# Nanobody design against an imelysin-like protein

This site poses a problem of mixed chemistry: a largely helical surface sets greasy methionines and leucines among many acidic side chains, and a binder has to accommodate both. The target is an imelysin-like domain-containing protein from Caulobacterales, and the binder is a nanobody. All structures and effects described here are computational predictions, not measurements.

Target sequence: MHVEDDQIVAADALAWWDPNVLIAANIVPATGLATDYLNVFNEAVMLFGLLGDMPDMIDELRQWEPLTYEQHFARSGFQAKELAILAYQNADPAIKAPFDALSQSTCDLLQTAIGTAQSLITAGSPLDDFIAETTMALQSAIMELDGMVHGGTAGGQDDIDALFD

Starting nanobody: QVKLQQSGGGLVQPGGSLRLSCAASESIPYESIMGWYRQAPGNQRELVATILSTERAKYADSVKGRFTISRDNAKNTVYLQMNNLEPGDTAVYYCNLQILTYTLLLKTYWGQGTQVTVSS

Numbering is sequential along each chain, with no antibody scheme. Mutations are always in the binder, and each variant is built from the best design so far.

## CDR1 and CDR2

Y30F removes the hydroxyl from a tyrosine that only grazes target N39. In this variant, predicted recognition of the target equals that of the starting design. F30 has no lasting contact, so the hydroxyl seems dispensable.

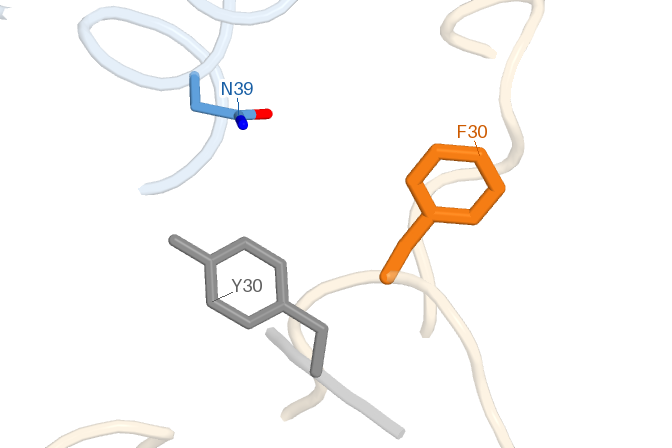
Y30F near target N39, with the old side chain gray, the new one orange and target residues blue. Throughout, dashed lines are the polar contacts of just the one model drawn; a bond that most other predictions lack is treated as absent in the text.

T50I and L52Y come together: binder T50 brushes target M54 and M57, and L52 rests against target L47 and E60. Owing to this pair, the modelled complex weakens greatly. No reliable binding arrangement emerges. Added bulk may crowd the interface, but neither mutation can be singled out.

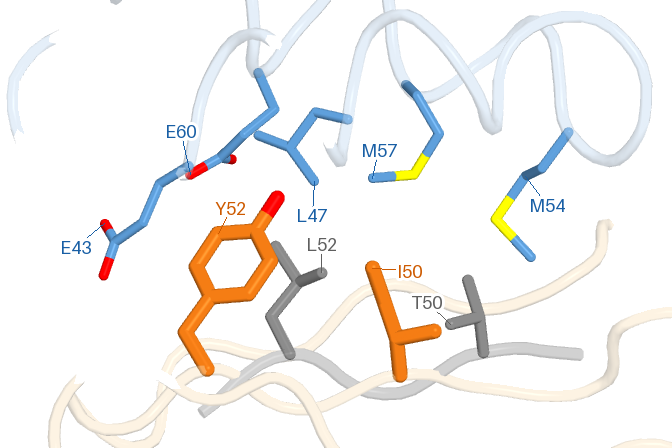
T50I and L52Y with target E43, L47, M54, M57 and E60.

## CDR3 and the patch around target M46

T103H changes a residue lightly touching target G156 and D159, and L106M changes one lying against target M46. The predicted effect on binding has no clear direction. H103 skims target D146, while M106 keeps the M46 contact, plausibly because methionine is similarly nonpolar.

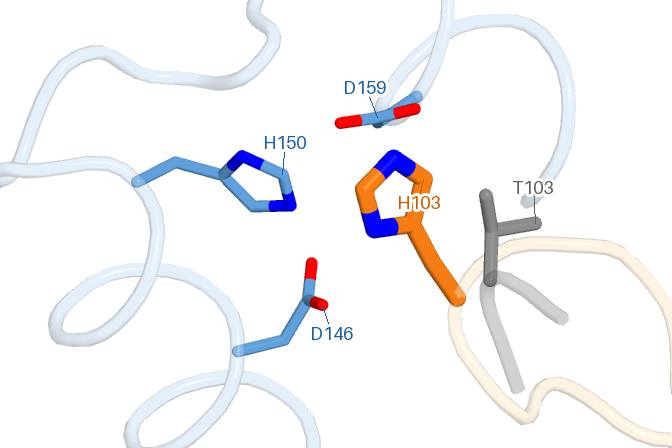
T103H with target D146, H150 and D159.

L100Y replaces a leucine packed against target N42 and M46, and T103Y replaces the loosely engaged threonine. Predicted binding goes up, and both are carried forward. Y100 keeps the same partners, Y103 has no steady one, and binder L104 gains target D146. A broader ring at 100 or a resettled loop could be responsible.

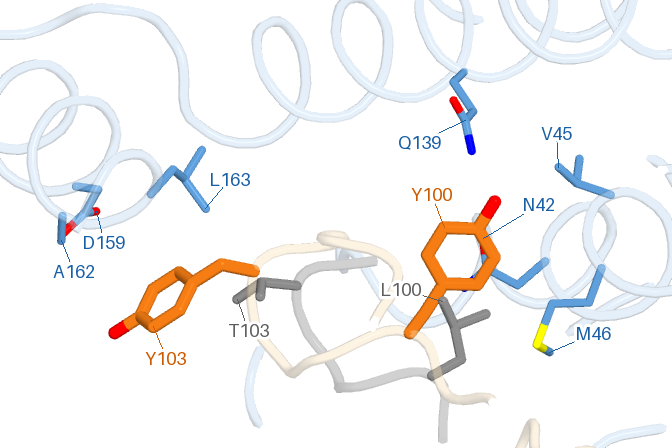
L100Y and T103Y with target N42, M46, D159 and L163.

I33F alters the CDR1 residue covering target M46, L47 and L50, while Y100H alters the ring over target N42 and M46. Modelled binding remains comparable. Both retain their partners and F33 adds target E43. Smaller gains elsewhere accompany the loss of binder L104's contact with target D146, so the effects may cancel.

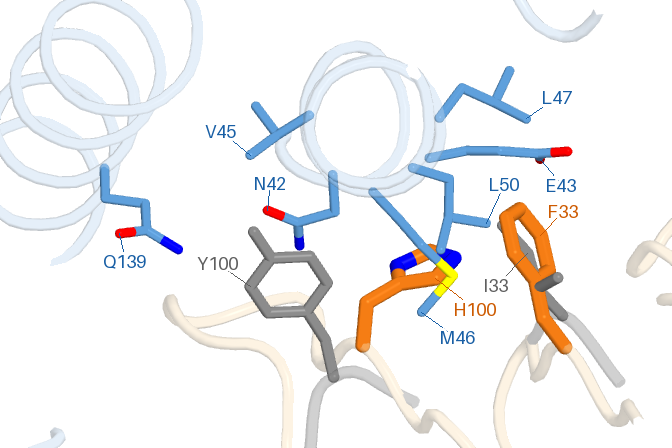
I33F and Y100H with target N42, E43, M46, L47 and L50.

L52T shortens the CDR2 leucine that meets target L47 and E60. This variant is predicted to be a weaker binder than the best design so far. T52 sits against target E43, with which binder R56 forms a salt bridge. However, binder K58 loses its bridge to target E60, and L104 and L106 lose target D146 and M46 respectively. Those losses may outweigh the gain in this background.

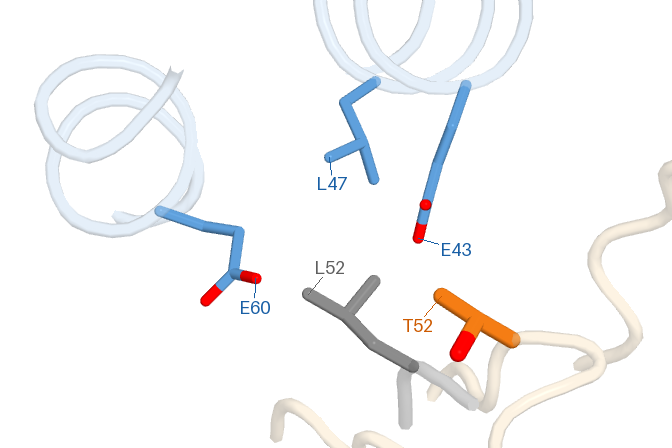
L52T with target E43, L47 and E60.

I99A trims a side chain that hardly reaches target M46, and Y100H again changes the ring facing target N42 and M46. Predicted recognition matches the best design so far. Both positions keep their contacts, suggesting that 99 contributes little and that a smaller ring can serve at 100.

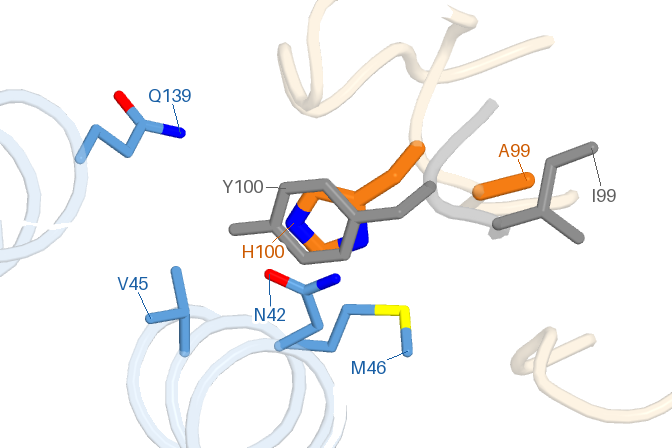
I99A and Y100H with target N42, V45, M46 and Q139.

L104N replaces a leucine against target L38 and D146, and L106F replaces the one against target M46. With this pair the modelled complex strengthens, and both are kept. N104 hydrogen-bonds to target T35, N42 and D146 while packing against L38 and I142. F106 spans target M46 and Q139. The amide probably satisfies polar groups that leucine cannot, and the ring covers more surface, though their contributions are not separable.

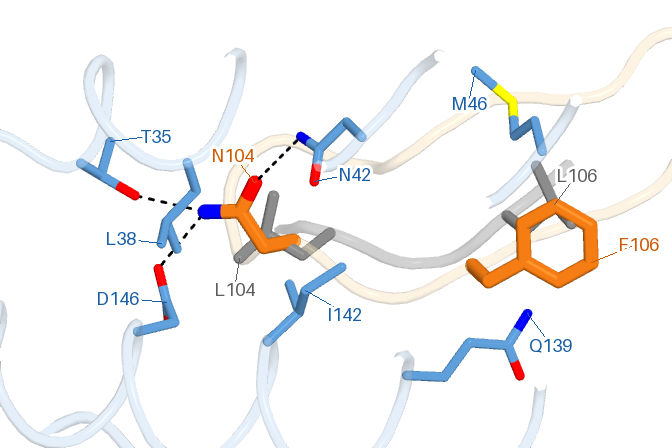
L104N and L106F with target T35, L38, N42, M46, Q139, I142 and D146.

## The acidic rim

E31D shortens a residue touching target N39 and close to the like-charged E43. Y103F removes the hydroxyl from a ring now resting on target L163. Expected binding moves neither up nor down. D31 only brushes target N39, N42 and M46, and F103 brushes D146, so neither original contact appears essential.

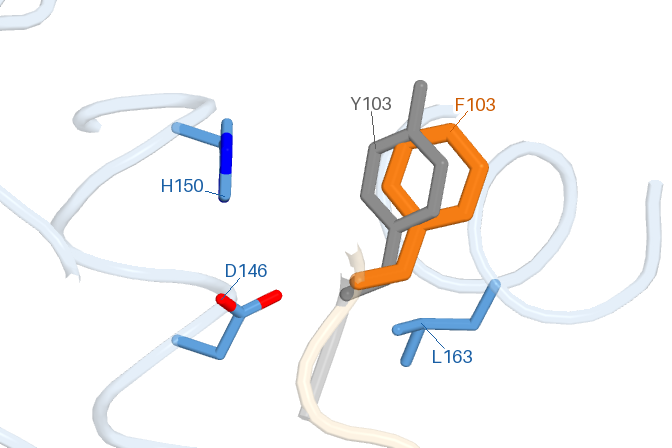
Y103F with target D146, H150 and L163.

L52T returns, again replacing the leucine against target L47 and E60, now alongside Y102D, whose tyrosine grazes target T35. Predicted binding goes up, and both mutations are adopted. T52 again meets target E43, D102 has no stable partner, and binder Y103 shifts from target L163 to D146. Binder K58 loses its salt bridge to target E60, and binder S53 its backbone hydrogen bond to target E43. These contacts do not explain the gain. Since L52T alone scored worse earlier, the reversal may reflect Y102D, the intervening mutations at 104 and 106, or both.

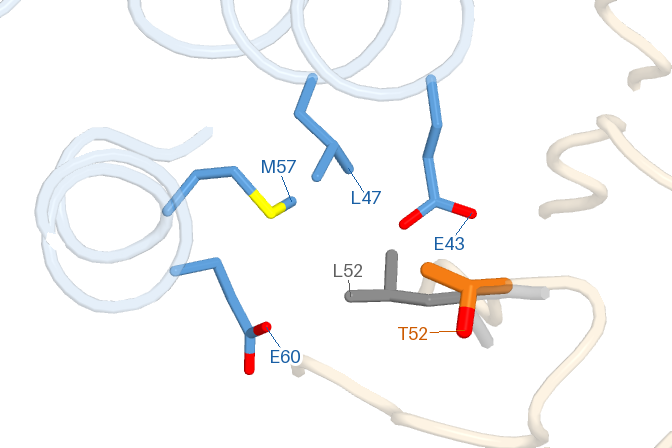
L52T with target E43, L47, M57 and E60.

T54D adds a negative charge at a CDR2 position with no consistent target contact. Modelled binding improves, and the mutation stays. Binder D54 lies near target E43, which should be repulsive, so the contacts offer no explanation. An indirect effect on loop shape is possible.

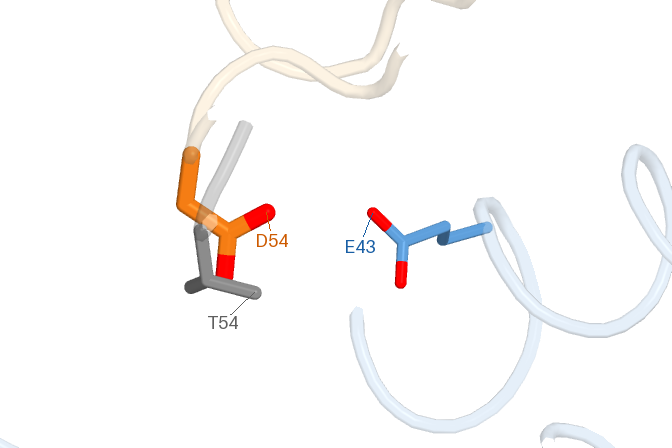
T54D near target E43.

## The hydrophobic center and its flanks

Q98F replaces a glutamine just within reach of target M46 and L50. This variant is predicted to be a far weaker binder than the best design so far. It has no trustworthy docked structure. Despite the nonpolar neighbors, a rigid ring may not fit here.

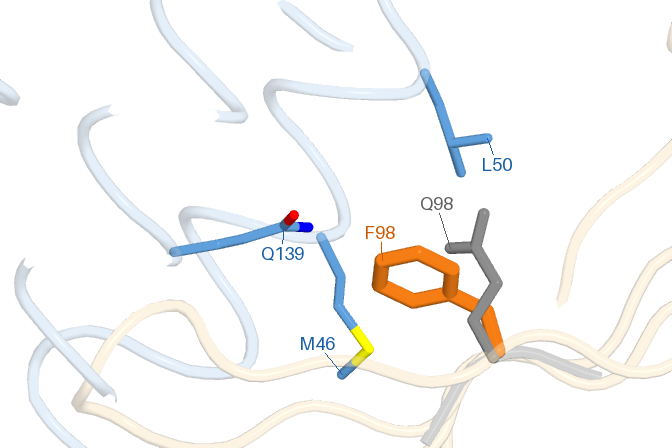
Q98F laid onto the earlier design's pose, with target M46, L50 and Q139.

Q98K changes the same glutamine beside target M46 and L50. Predicted recognition is on a par with the best design so far. K98 leans on target L50. Like glutamine, lysine is slender and flexible, which may let it fit where phenylalanine does not.

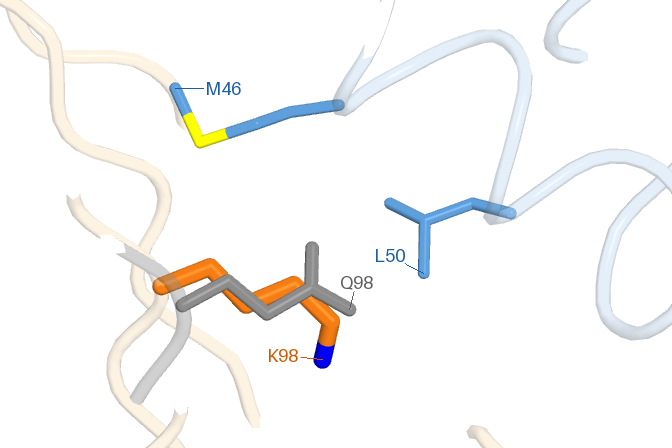
Q98K with target M46 and L50.

R56S removes the binder's salt bridges to target E43 and E60, and Y100R replaces the ring against target N42, M46 and I142. Owing to these mutations, the modelled complex weakens sharply, with no dependable pose. Lost charge pairing, a charge placed on a largely nonpolar patch, or both could be the cause.

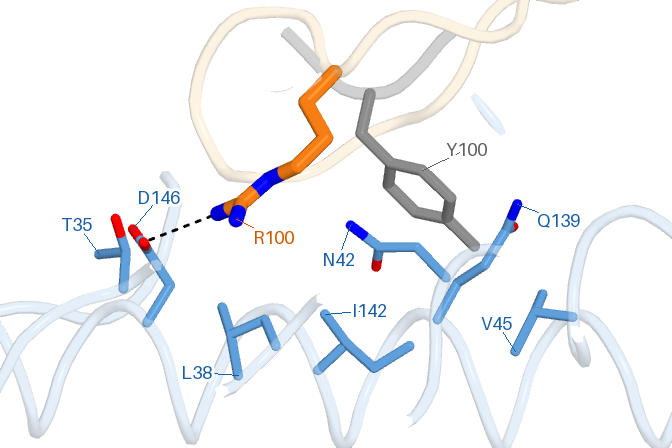
Y100R with target L38, N42, V45, I142 and D146.

I33L reshapes the side chain over target M46, L47 and L50, while L105R replaces a leucine against target M143 and L163. Computed binding shows no clear shift. L33 keeps its partners, and R105 retains M143, probably through its aliphatic stem. Elsewhere, gains such as a hydrogen bond from binder Y100 to the target N42 backbone may offset losses such as binder Y37's bond to target D53.

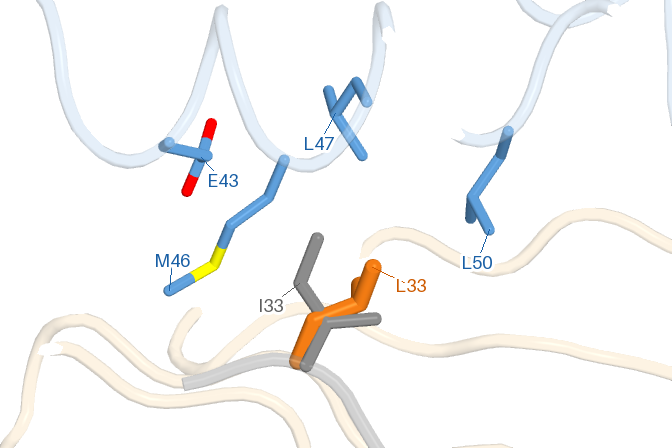
I33L with target E43, M46, L47 and L50.

Y103V shrinks a ring that now covers target D146, H150, G155 and D159, and L105F enlarges the leucine against target M143 and L163. Predicted binding goes down. V103 scarcely reaches D146, F105 trades L163 for I160, and binder K58 stops packing against target E60. Lost coverage at 103 is a plausible cause, although L105F may contribute.

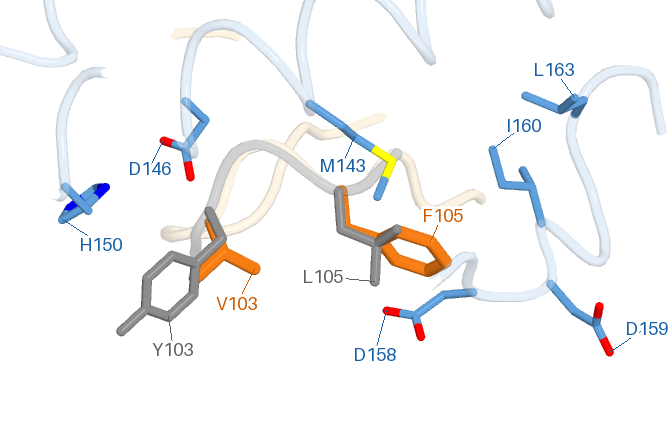
Y103V and L105F with target M143, D146, H150, D159, I160 and L163.

## What the target favors

The best design overall carries L52T, T54D, L100Y, Y102D, T103Y, L104N and L106F. It is predicted to bind far better than the start, with a confidently modelled interface.

Final sequence: QVKLQQSGGGLVQPGGSLRLSCAASESIPYESIMGWYRQAPGNQRELVATITSDERAKYADSVKGRFTISRDNAKNTVYLQMNNLEPGDTAVYYCNLQIYTDYNLFKTYWGQGTQVTVSS

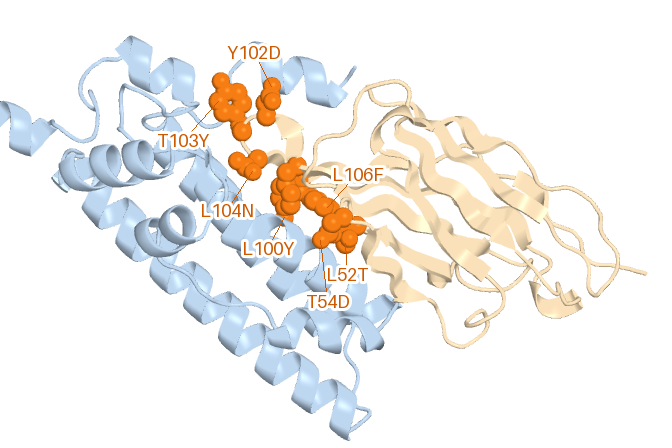
The final complex, with the target pale blue, the binder pale orange and side chains that differ from the start as orange spheres.

The predictions favor nonpolar cover around target M46, supplied by a hydrophobic residue at binder 33 and rings at 100 and 106. Beside it, they favor asparagine at binder 104, hydrogen-bonding to target N42 and D146, a ring at 103, and a side chain at 105 that can pack against target M143. Much of this rests on paired mutations.

On the acidic side, the favored design keeps binder R56 paired with target E43 and E60, K58 against target M57 and E60, and K64 paired with target D56. Binder Y37 and L47 hold the edge at target D53 and M54. Charge complementarity alone is an incomplete guide, since aspartate is favored at binder 54, and the value of T52 appears to depend on context.

The predictions argue against phenylalanine at binder 98, and against the combinations T50I with L52Y, R56S with Y100R, and Y103V with L105F.